# Editing a nanobody against a RelE/ParE family toxin

The starting design was a 116-residue nanobody that lay against a largely helical face of its target, using CDR2, part of the framework and a little of CDR3. The target was a type II toxin-antitoxin system RelE/ParE family toxin from Frigoriflavimonas asaccharolytica. All structures and binding effects described here were computed, not measured.

Target sequence: MVGKITFTSRFIQQLDYLQQALYQEKYFSSIENVDVYIDKIYDYIEENIEKPTVRKNNQAKFKKHGKKYLKYKANQRTTWYIFFDDKDGKFLVNYIINNHSHTFSELL

Starting nanobody: QVQLQESGGGLVQPGGSLRLSCAASGDTVSNYVAGWYRQSPGKQRELVATIRRGGRTIHVYSVKGRFTISRENAKNAWYLQMNSLKPEDTGVYYCHAVAPGVPPSWGQGTQVTVSS

Predicted complex (target, then binder):
């Protein structure tokens, strides 16, 4: 387990909203598949946030959400951008958005 | 329809510990994303910790390492173990349960006071 990864209540709330949107939009056949989808986002964060390939956030629009981000390609069309800050080996994950999901953008 | 009741609050000195319990009835707790919120005087109710249906626990940064959420399906209950308590942890703690397509269920709250 990557130690010292924490989440803001905003980030957790965004994932809860995503879960509701996925169920309402019927992207998956069951709630179990939606739960797996959300848990894979958490898994990706835990597996990748310490890697040297994390990216510096140069987007002025999103800079308030964190100085670095992870890029998680969930499928061929959907990429998640997960924003965070780090200090002294500790990570605070604050914000998530995808590249073109209208439904997710409306929740933000 | 799940009904929730908290217990285990009280007065404790800084650095002390408390264990909050949420007893659920009317439905099976494993069907829910379960959690704890707290409300300090003059503030909005805020998330403290959640446990997802698959068992993943998530704690907000202000309590990570001090508080631990857990679930006991055999007793249809979940808990918040609160260690190294600080005065800023003072507030009313609410248990909370959510399932897709169902309005959230809330407990009535239990007071936690951390004071010398």
């Amino acid at each position: 387990m990557v130690g010292k990864i924490t989440f803001t209540s905003r980030f957790i709330q965004q994932l809860d909203y995503l879960q509701q949107a996925l169920y309402q939009e019927k992207y998956f056949s069951s709630i179990e598949n939606v739960d797996v989808y959300i848990d894979k986002i958490y898994d990706y964060i835990e597996e990748n946030i310490e890697k040297p390939t994390v990216r510096k956030n140069n987007q002025a629009k999103f800079k308030k959400h964190g100085k670095k981000y992870l890029k998680y390609k969930a499928n061929q069309r959907t990429t998640w951008y997960i924003f965070f800050d780090d200090k002294d080996g500790k990570f605070l994950v604050n914000y998530i958005i995808n590249n073109h999901s209208h439904t997710f953008s409306e929740l933000l | 329809q799940v009904q929730l009741q908290e217990s285990g609050g009280g007065l404790v000195q800084p650095g002390g510990s408390l264990r909050l319990s949420c007893a659920a009835s009317g439905d099976t707790v494993s069907n829910y994303v379960a959690g704890w919120y707290r409300q300090s005087p003059g503030k909005q109710r805020e998330l403290v910790a959640t446990i997802r249906r698959g068992g993943r626990t998530i704690h907000v940064y202000s309590v990570k390492g001090r508080f631990t959420i857990s679930r006991e399906n055999a007793k249809n209950a979940w808990y918040l173990q609160m260690n190294s308590l600080k005065p800023e942890d003072t507030g009313v703690y609410y248990c909370h349960a959510v399932a897709p397509g169902v309005p959230p269920s809330w407990g009535q709250g239990t007071q936690v006071t951390v004071s010398s």

Numbering runs sequentially along each chain and follows no antibody scheme. The binder's CDR2 presented arginines to an acidic helix. Arg52 formed salt bridges with target Asp35 and Asp39, Arg53 with target Asp35, and Arg56 with target Asp39, Asp43 and Glu46. Nearby, binder Ile58 rested against target Ile12 and Tyr42.

In the framework, Tyr61 made a backbone hydrogen bond to the target's strand at Phe7 and lay over target Thr6, Thr8 and Leu92. In CDR3, Pro100 met target Tyr23 and Ile31. This design was the first reference, meaning the best design so far, on which each trial was built and against which it was judged.

## Trial 1: Arg52Lys

Arg52Lys, in CDR2, was favored by the calculation. The arginine had paired with target Asp35 and Asp39 and leaned on target Ile38. Lysine kept the hydrogen bond to target Gln19 but formed its salt bridge with target Asp16 instead. New contacts also appeared between binder Leu47, Ile58 and Val60 and target Ser9, Phe7 and Thr8, respectively. Since the charge was unchanged, the benefit may have come from the new partner or from better seating overall. Lys52 was carried forward.

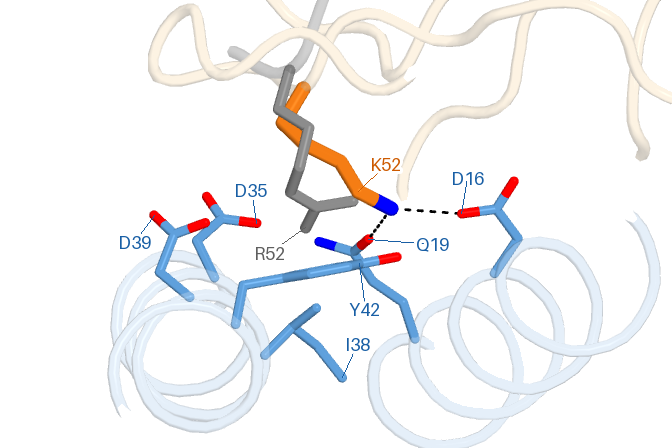
Arg52Lys, with the old side chain in gray, the new one in orange, and target Asp16, Gln19, Asp35, Ile38, Asp39 and Tyr42 in blue. Here and below, any dashes link polar atoms that lie close in one sampled model; the text counts only contacts that most of the models share.

## Trial 2: Arg56Gln + Pro100Val

With Arg56Gln in CDR2 and Pro100Val in CDR3, the modelled interaction got much weaker. The variant could not be placed reliably on the target, so there were no new contacts to read. Glutamine lacks the charge that had engaged target Asp39, Asp43 and Glu46, and valine lacks the backbone-restraining ring that had met target Tyr23 and Ile31. Either loss could have been responsible, and neither edit was kept.

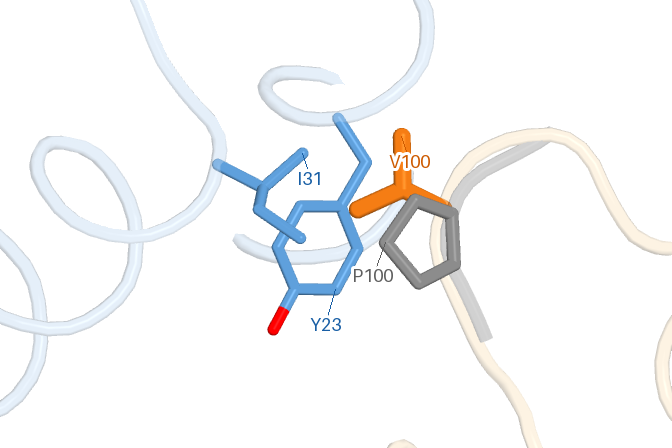
Pro100Val beside target Tyr23 and Ile31, with the variant laid onto the earlier design's pose.

## Trial 3: Lys52Tyr + Ala99Gly

The predicted effect of Lys52Tyr in CDR2 together with Ala99Gly in CDR3 was positive. Tyrosine traded the lysine's salt bridge for hydrogen bonds to target Asp16 and Tyr42, and its ring settled against target Gln19, Ile38 and Tyr42. Gly99 only grazed target Tyr23, where alanine had made no consistent contact. Elsewhere, binder Thr50 gained a hydrogen bond to target Asp16, and binder Val33 and Val98 reached target Tyr23.

A ring that filled space while offering a polar tip was a plausible explanation, although this trial could not separate the edits. Both entered the reference.

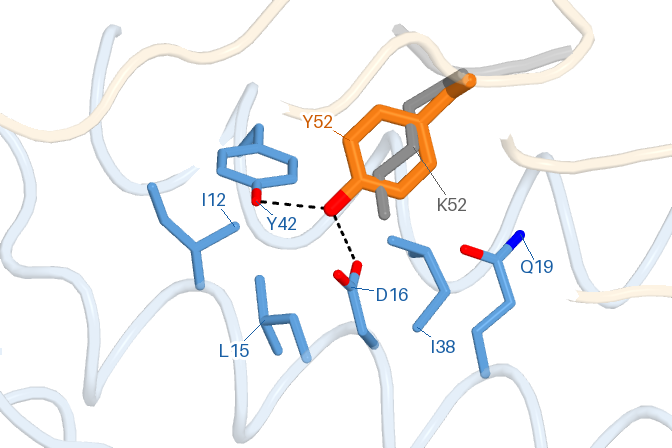
Lys52Tyr among target Ile12, Leu15, Asp16, Gln19, Ile38 and Tyr42.

## Trial 4: Ile58Ala

Ile58Ala, in CDR2, was strongly disfavored by the calculation. Isoleucine had covered a hydrophobic patch formed by target Phe7, Ile12 and Tyr42, and with alanine no dependable binding pose emerged. A lone methyl group was probably too short to fill that space. The reference kept Ile58.

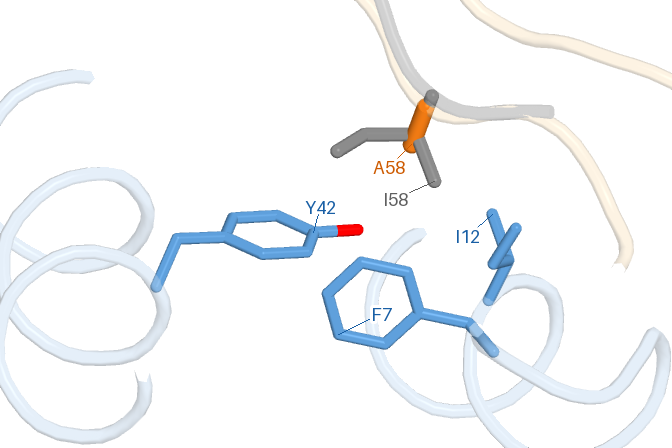
Ile58Ala with target Phe7, Ile12 and Tyr42.

## Trial 5: Gly54Val

The variant carrying Gly54Val in CDR2 was expected to be a stronger binder. Glycine had made no lasting contact, whereas valine lay against target Asp39. Valine cannot pair with a carboxylate, so the gain presumably came from added surface contact or a less flexible loop. Val54 was carried forward.

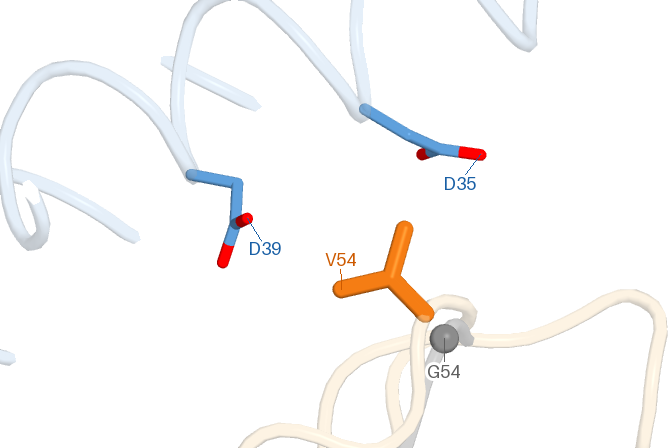
Gly54Val next to target Asp35 and Asp39.

## Trial 6: Val98Phe

Val98Phe, in CDR3, made the modelled interaction stronger. Valine had touched target Gln20 and Tyr23, and the phenyl ring extended that footprint along the helix to target Asp16 and Gln19. Binder Arg53 also gained a hydrogen bond to target Tyr23. In exchange, binder Val33, Tyr52 and Pro104 lost their packing against target Tyr23, Ile38 and Gln20, respectively. The longer reach at position 98 apparently outweighed those losses, and Phe98 joined the reference.

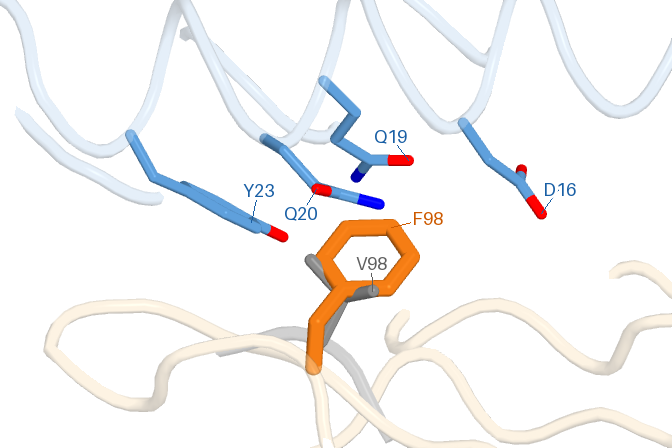
Val98Phe against target Asp16, Gln19, Gln20 and Tyr23.

## Trial 7: Tyr52Phe + Gly99Val

Combining Tyr52Phe in CDR2 with Gly99Val in CDR3 had a large negative predicted effect. Phe52 lay against target Ile38 and Tyr42, but without a hydroxyl it could not hydrogen-bond to target Asp16 or Tyr42. The bonds from binder Thr50 to target Asp16 and from binder Arg53 to target Tyr23 also went, although Arg53 picked up contact with target Ile31.

Val99, like glycine, only brushed target Tyr23. The contacts pointed toward the lost polar network, but a branched residue at 99 might also have strained CDR3. Both edits were dropped.

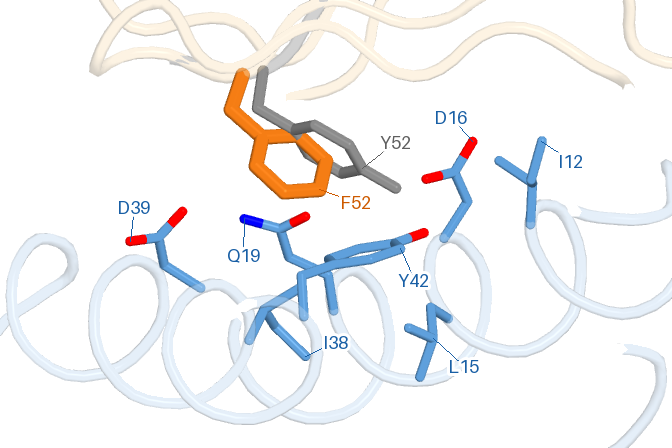
Tyr52Phe with surrounding target residues, including Asp16, Gln19, Ile38 and Tyr42.

## Trial 8: Phe98Tyr

Phe98Tyr, in CDR3, left the modelled interaction about the same. The ring still covered target Asp16, Gln19, Gln20 and Tyr23, and its hydroxyl added a hydrogen bond to that aspartate. The bond may only have repaid the cost of taking the polar groups out of water. Phe98 stayed.

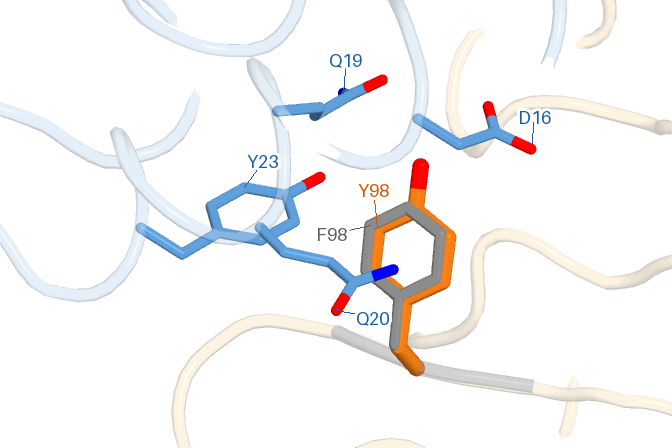
Phe98Tyr alongside target Asp16, Gln19, Gln20 and Tyr23.

## Trial 9: Arg56Gly

With Arg56Gly in CDR2, the nanobody was expected to be a much weaker binder. The salt bridges to target Asp39, Asp43 and Glu46 vanished, leaving only a faint touch on target Tyr42. Farther off, binder Tyr37 and Leu47 lost their packing against target Gln13, and binder Arg53 lost its bond to target Tyr23.

Arg56 therefore seemed to anchor the binder on the acidic helix, and it was retained. Losing it could also have explained trial 2, though that did not clear Pro100Val.

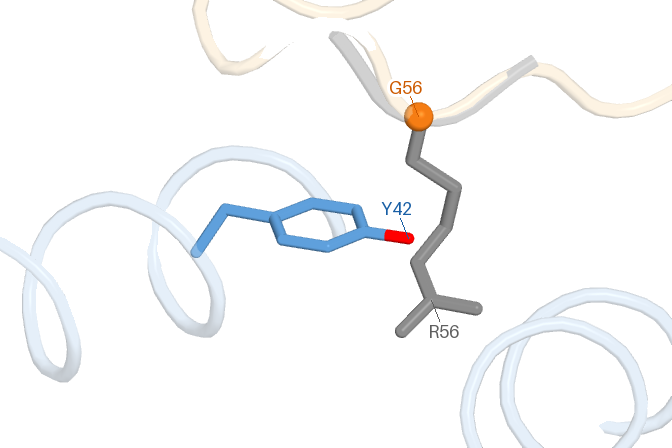
Arg56Gly near target Tyr42, with the old binder laid onto the new pose.

## Trial 10: Phe98Met

The calculation neither favored nor disfavored Phe98Met in CDR3. Methionine held on to target Asp16 and Gln20 but gave up target Gln19 and Tyr23, while binder Val102 gained a backbone hydrogen bond with target Gln20. With phenylalanine, tyrosine and methionine faring alike, a longer reach than valine's seemed to matter more than aromaticity. The reference was unchanged.

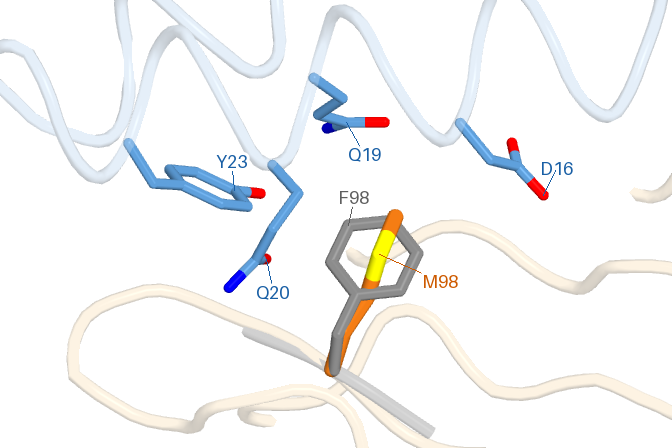
Phe98Met with target Asp16, Gln19, Gln20 and Tyr23.

## Trial 11: Gly99Ala

Gly99Ala, which restored the original CDR3 residue, had an essentially neutral predicted effect. Both residues only skimmed target Tyr23, and binder Pro104 regained its contact with target Gln20. Although the background had changed since trial 3, this suggested that Tyr52 had supplied most of that gain. Gly99 remained.

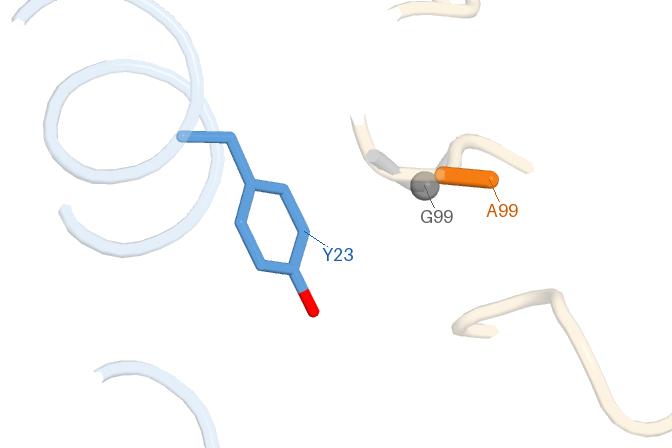
Gly99Ala beside target Tyr23.

## Trial 12: Val33Ile

After Val33Ile in CDR1, the nanobody was expected to bind about as well as the reference. Valine had been at the edge of contact with target Asp16, Gln19 and Tyr23, and the longer isoleucine rested on the latter two. Binder Pro104 also met target Gln20, but hydrogen bonds were lost from binder Arg53 to target Tyr23 and from binder Lys64 to the backbone of target Val2. Gains and losses may have cancelled, and the edit was not kept.

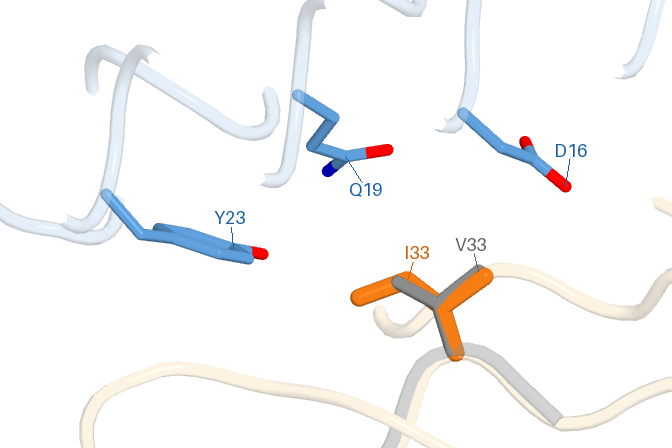
Val33Ile facing target Asp16, Gln19 and Tyr23.

## Trial 13: Thr50Ile

Thr50Ile, in CDR2, made no appreciable difference to the modelled interaction. Threonine's hydrogen bond to target Asp16 gave way to hydrophobic contact with target Ile12. Binder Tyr52 also lost its bond to that aspartate, while gaining contact with target Ile38. These hydrogen bonds thus appeared replaceable by packing, so their loss alone was unlikely to explain trial 7. The reference kept Thr50.

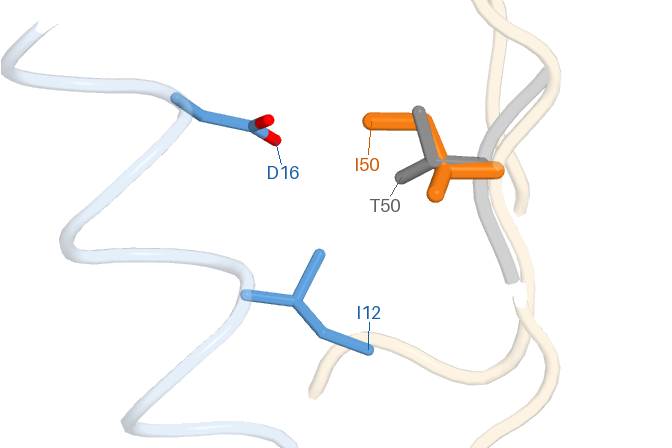
Thr50Ile with target Ile12 and Asp16.

## Trial 14: Ile58Val

The predicted effect of Ile58Val in CDR2 was negligible. Valine no longer reached target Phe7 but still sat against target Ile12 and Tyr42. Set beside the alanine result, this suggested that a branched hydrophobic side chain covering those last two residues was enough. Ile58 stayed.

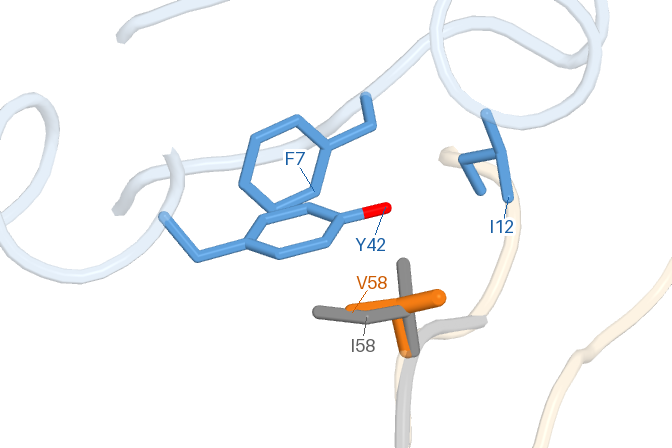
Ile58Val near target Phe7, Ile12 and Tyr42.

## Trial 15: Pro104Gln

The calculation was indifferent to Pro104Gln in CDR3. Proline had only grazed target Gln20, and glutamine did the same, gaining no hydrogen bond to the target. The position was probably too peripheral for the swap to matter, and proline was retained.

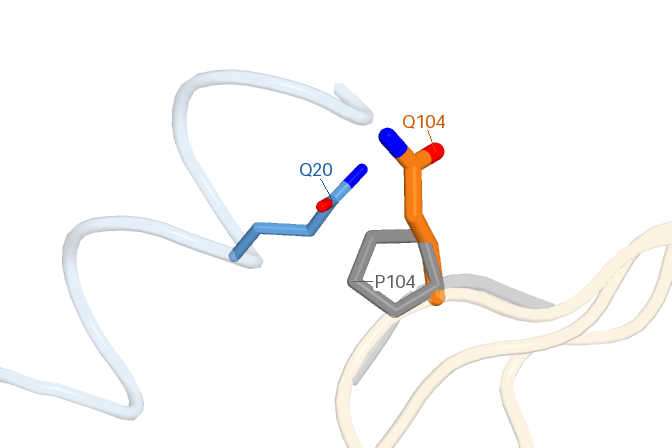
Pro104Gln beside target Gln20.

## Trial 16: His59Ser

With His59Ser in CDR2, the modelled interaction was about as strong as before. Histidine and serine both made only marginal contact with target Phe7 and Ile12. Unlike its neighbor Ile58, this binder side chain seemed to contribute little, and the edit was not adopted.

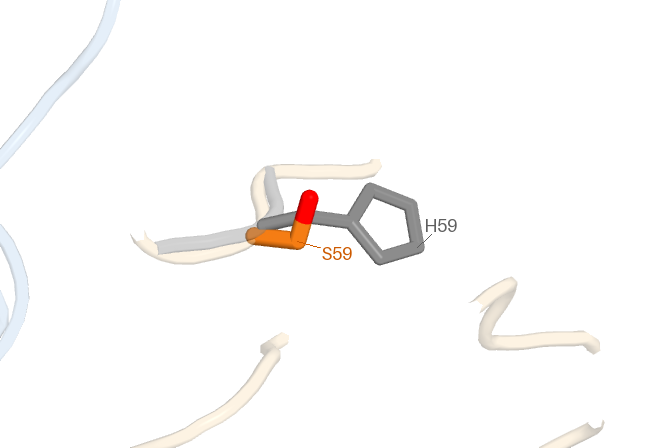
His59Ser, with no target residue close enough to be drawn.

## The final design and what the target wants

The best design was the one from trial 6, which differed from the start by Arg52Tyr + Gly54Val + Val98Phe + Ala99Gly. It was expected to be a much stronger binder than the starting nanobody, and its interface was predicted with confidence.

Final nanobody: QVQLQESGGGLVQPGGSLRLSCAASGDTVSNYVAGWYRQSPGKQRELVATIYRVGRTIHVYSVKGRFTISRENAKNAWYLQMNSLKPEDTGVYYCHAFGPGVPPSWGQGTQVTVSS

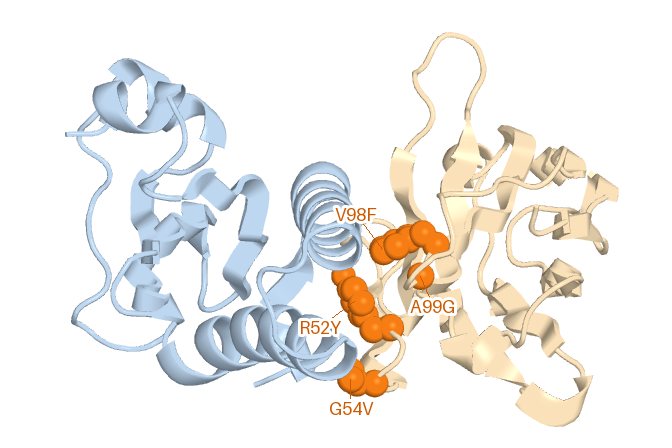
The whole final complex, with the target in pale blue, the binder in pale orange and the side chains that differ from the start as orange spheres.

The predictions favored an interface carried mainly by CDR2. They called for arginine at binder position 56, facing target Asp39, Asp43 and Glu46, and for isoleucine or valine at 58, over target Ile12 and Tyr42. At 52 the favored designs had tyrosine, which combined ring packing with hydrogen bonding, and at 54 valine was preferred to glycine. In CDR3, position 98 did best with a large, mostly nonpolar side chain reaching target Asp16 and Gln20, whether phenylalanine, tyrosine or methionine.

Binder Tyr37, Leu47, Arg53, Val60, Tyr61, Lys64 and Pro100 completed the interface but were never edited alone, so their preferences remained open. Positions 33, 50, 59 and 104 tolerated the edits tried without predicted gain, and 99 accepted glycine or alanine.

The predictions argued most clearly against removing Arg56 or shrinking Ile58 to alanine, and against removing the Tyr52 hydroxyl together with placing valine at 99. An extra hydrogen bond or contact did not by itself guarantee a stronger predicted binder.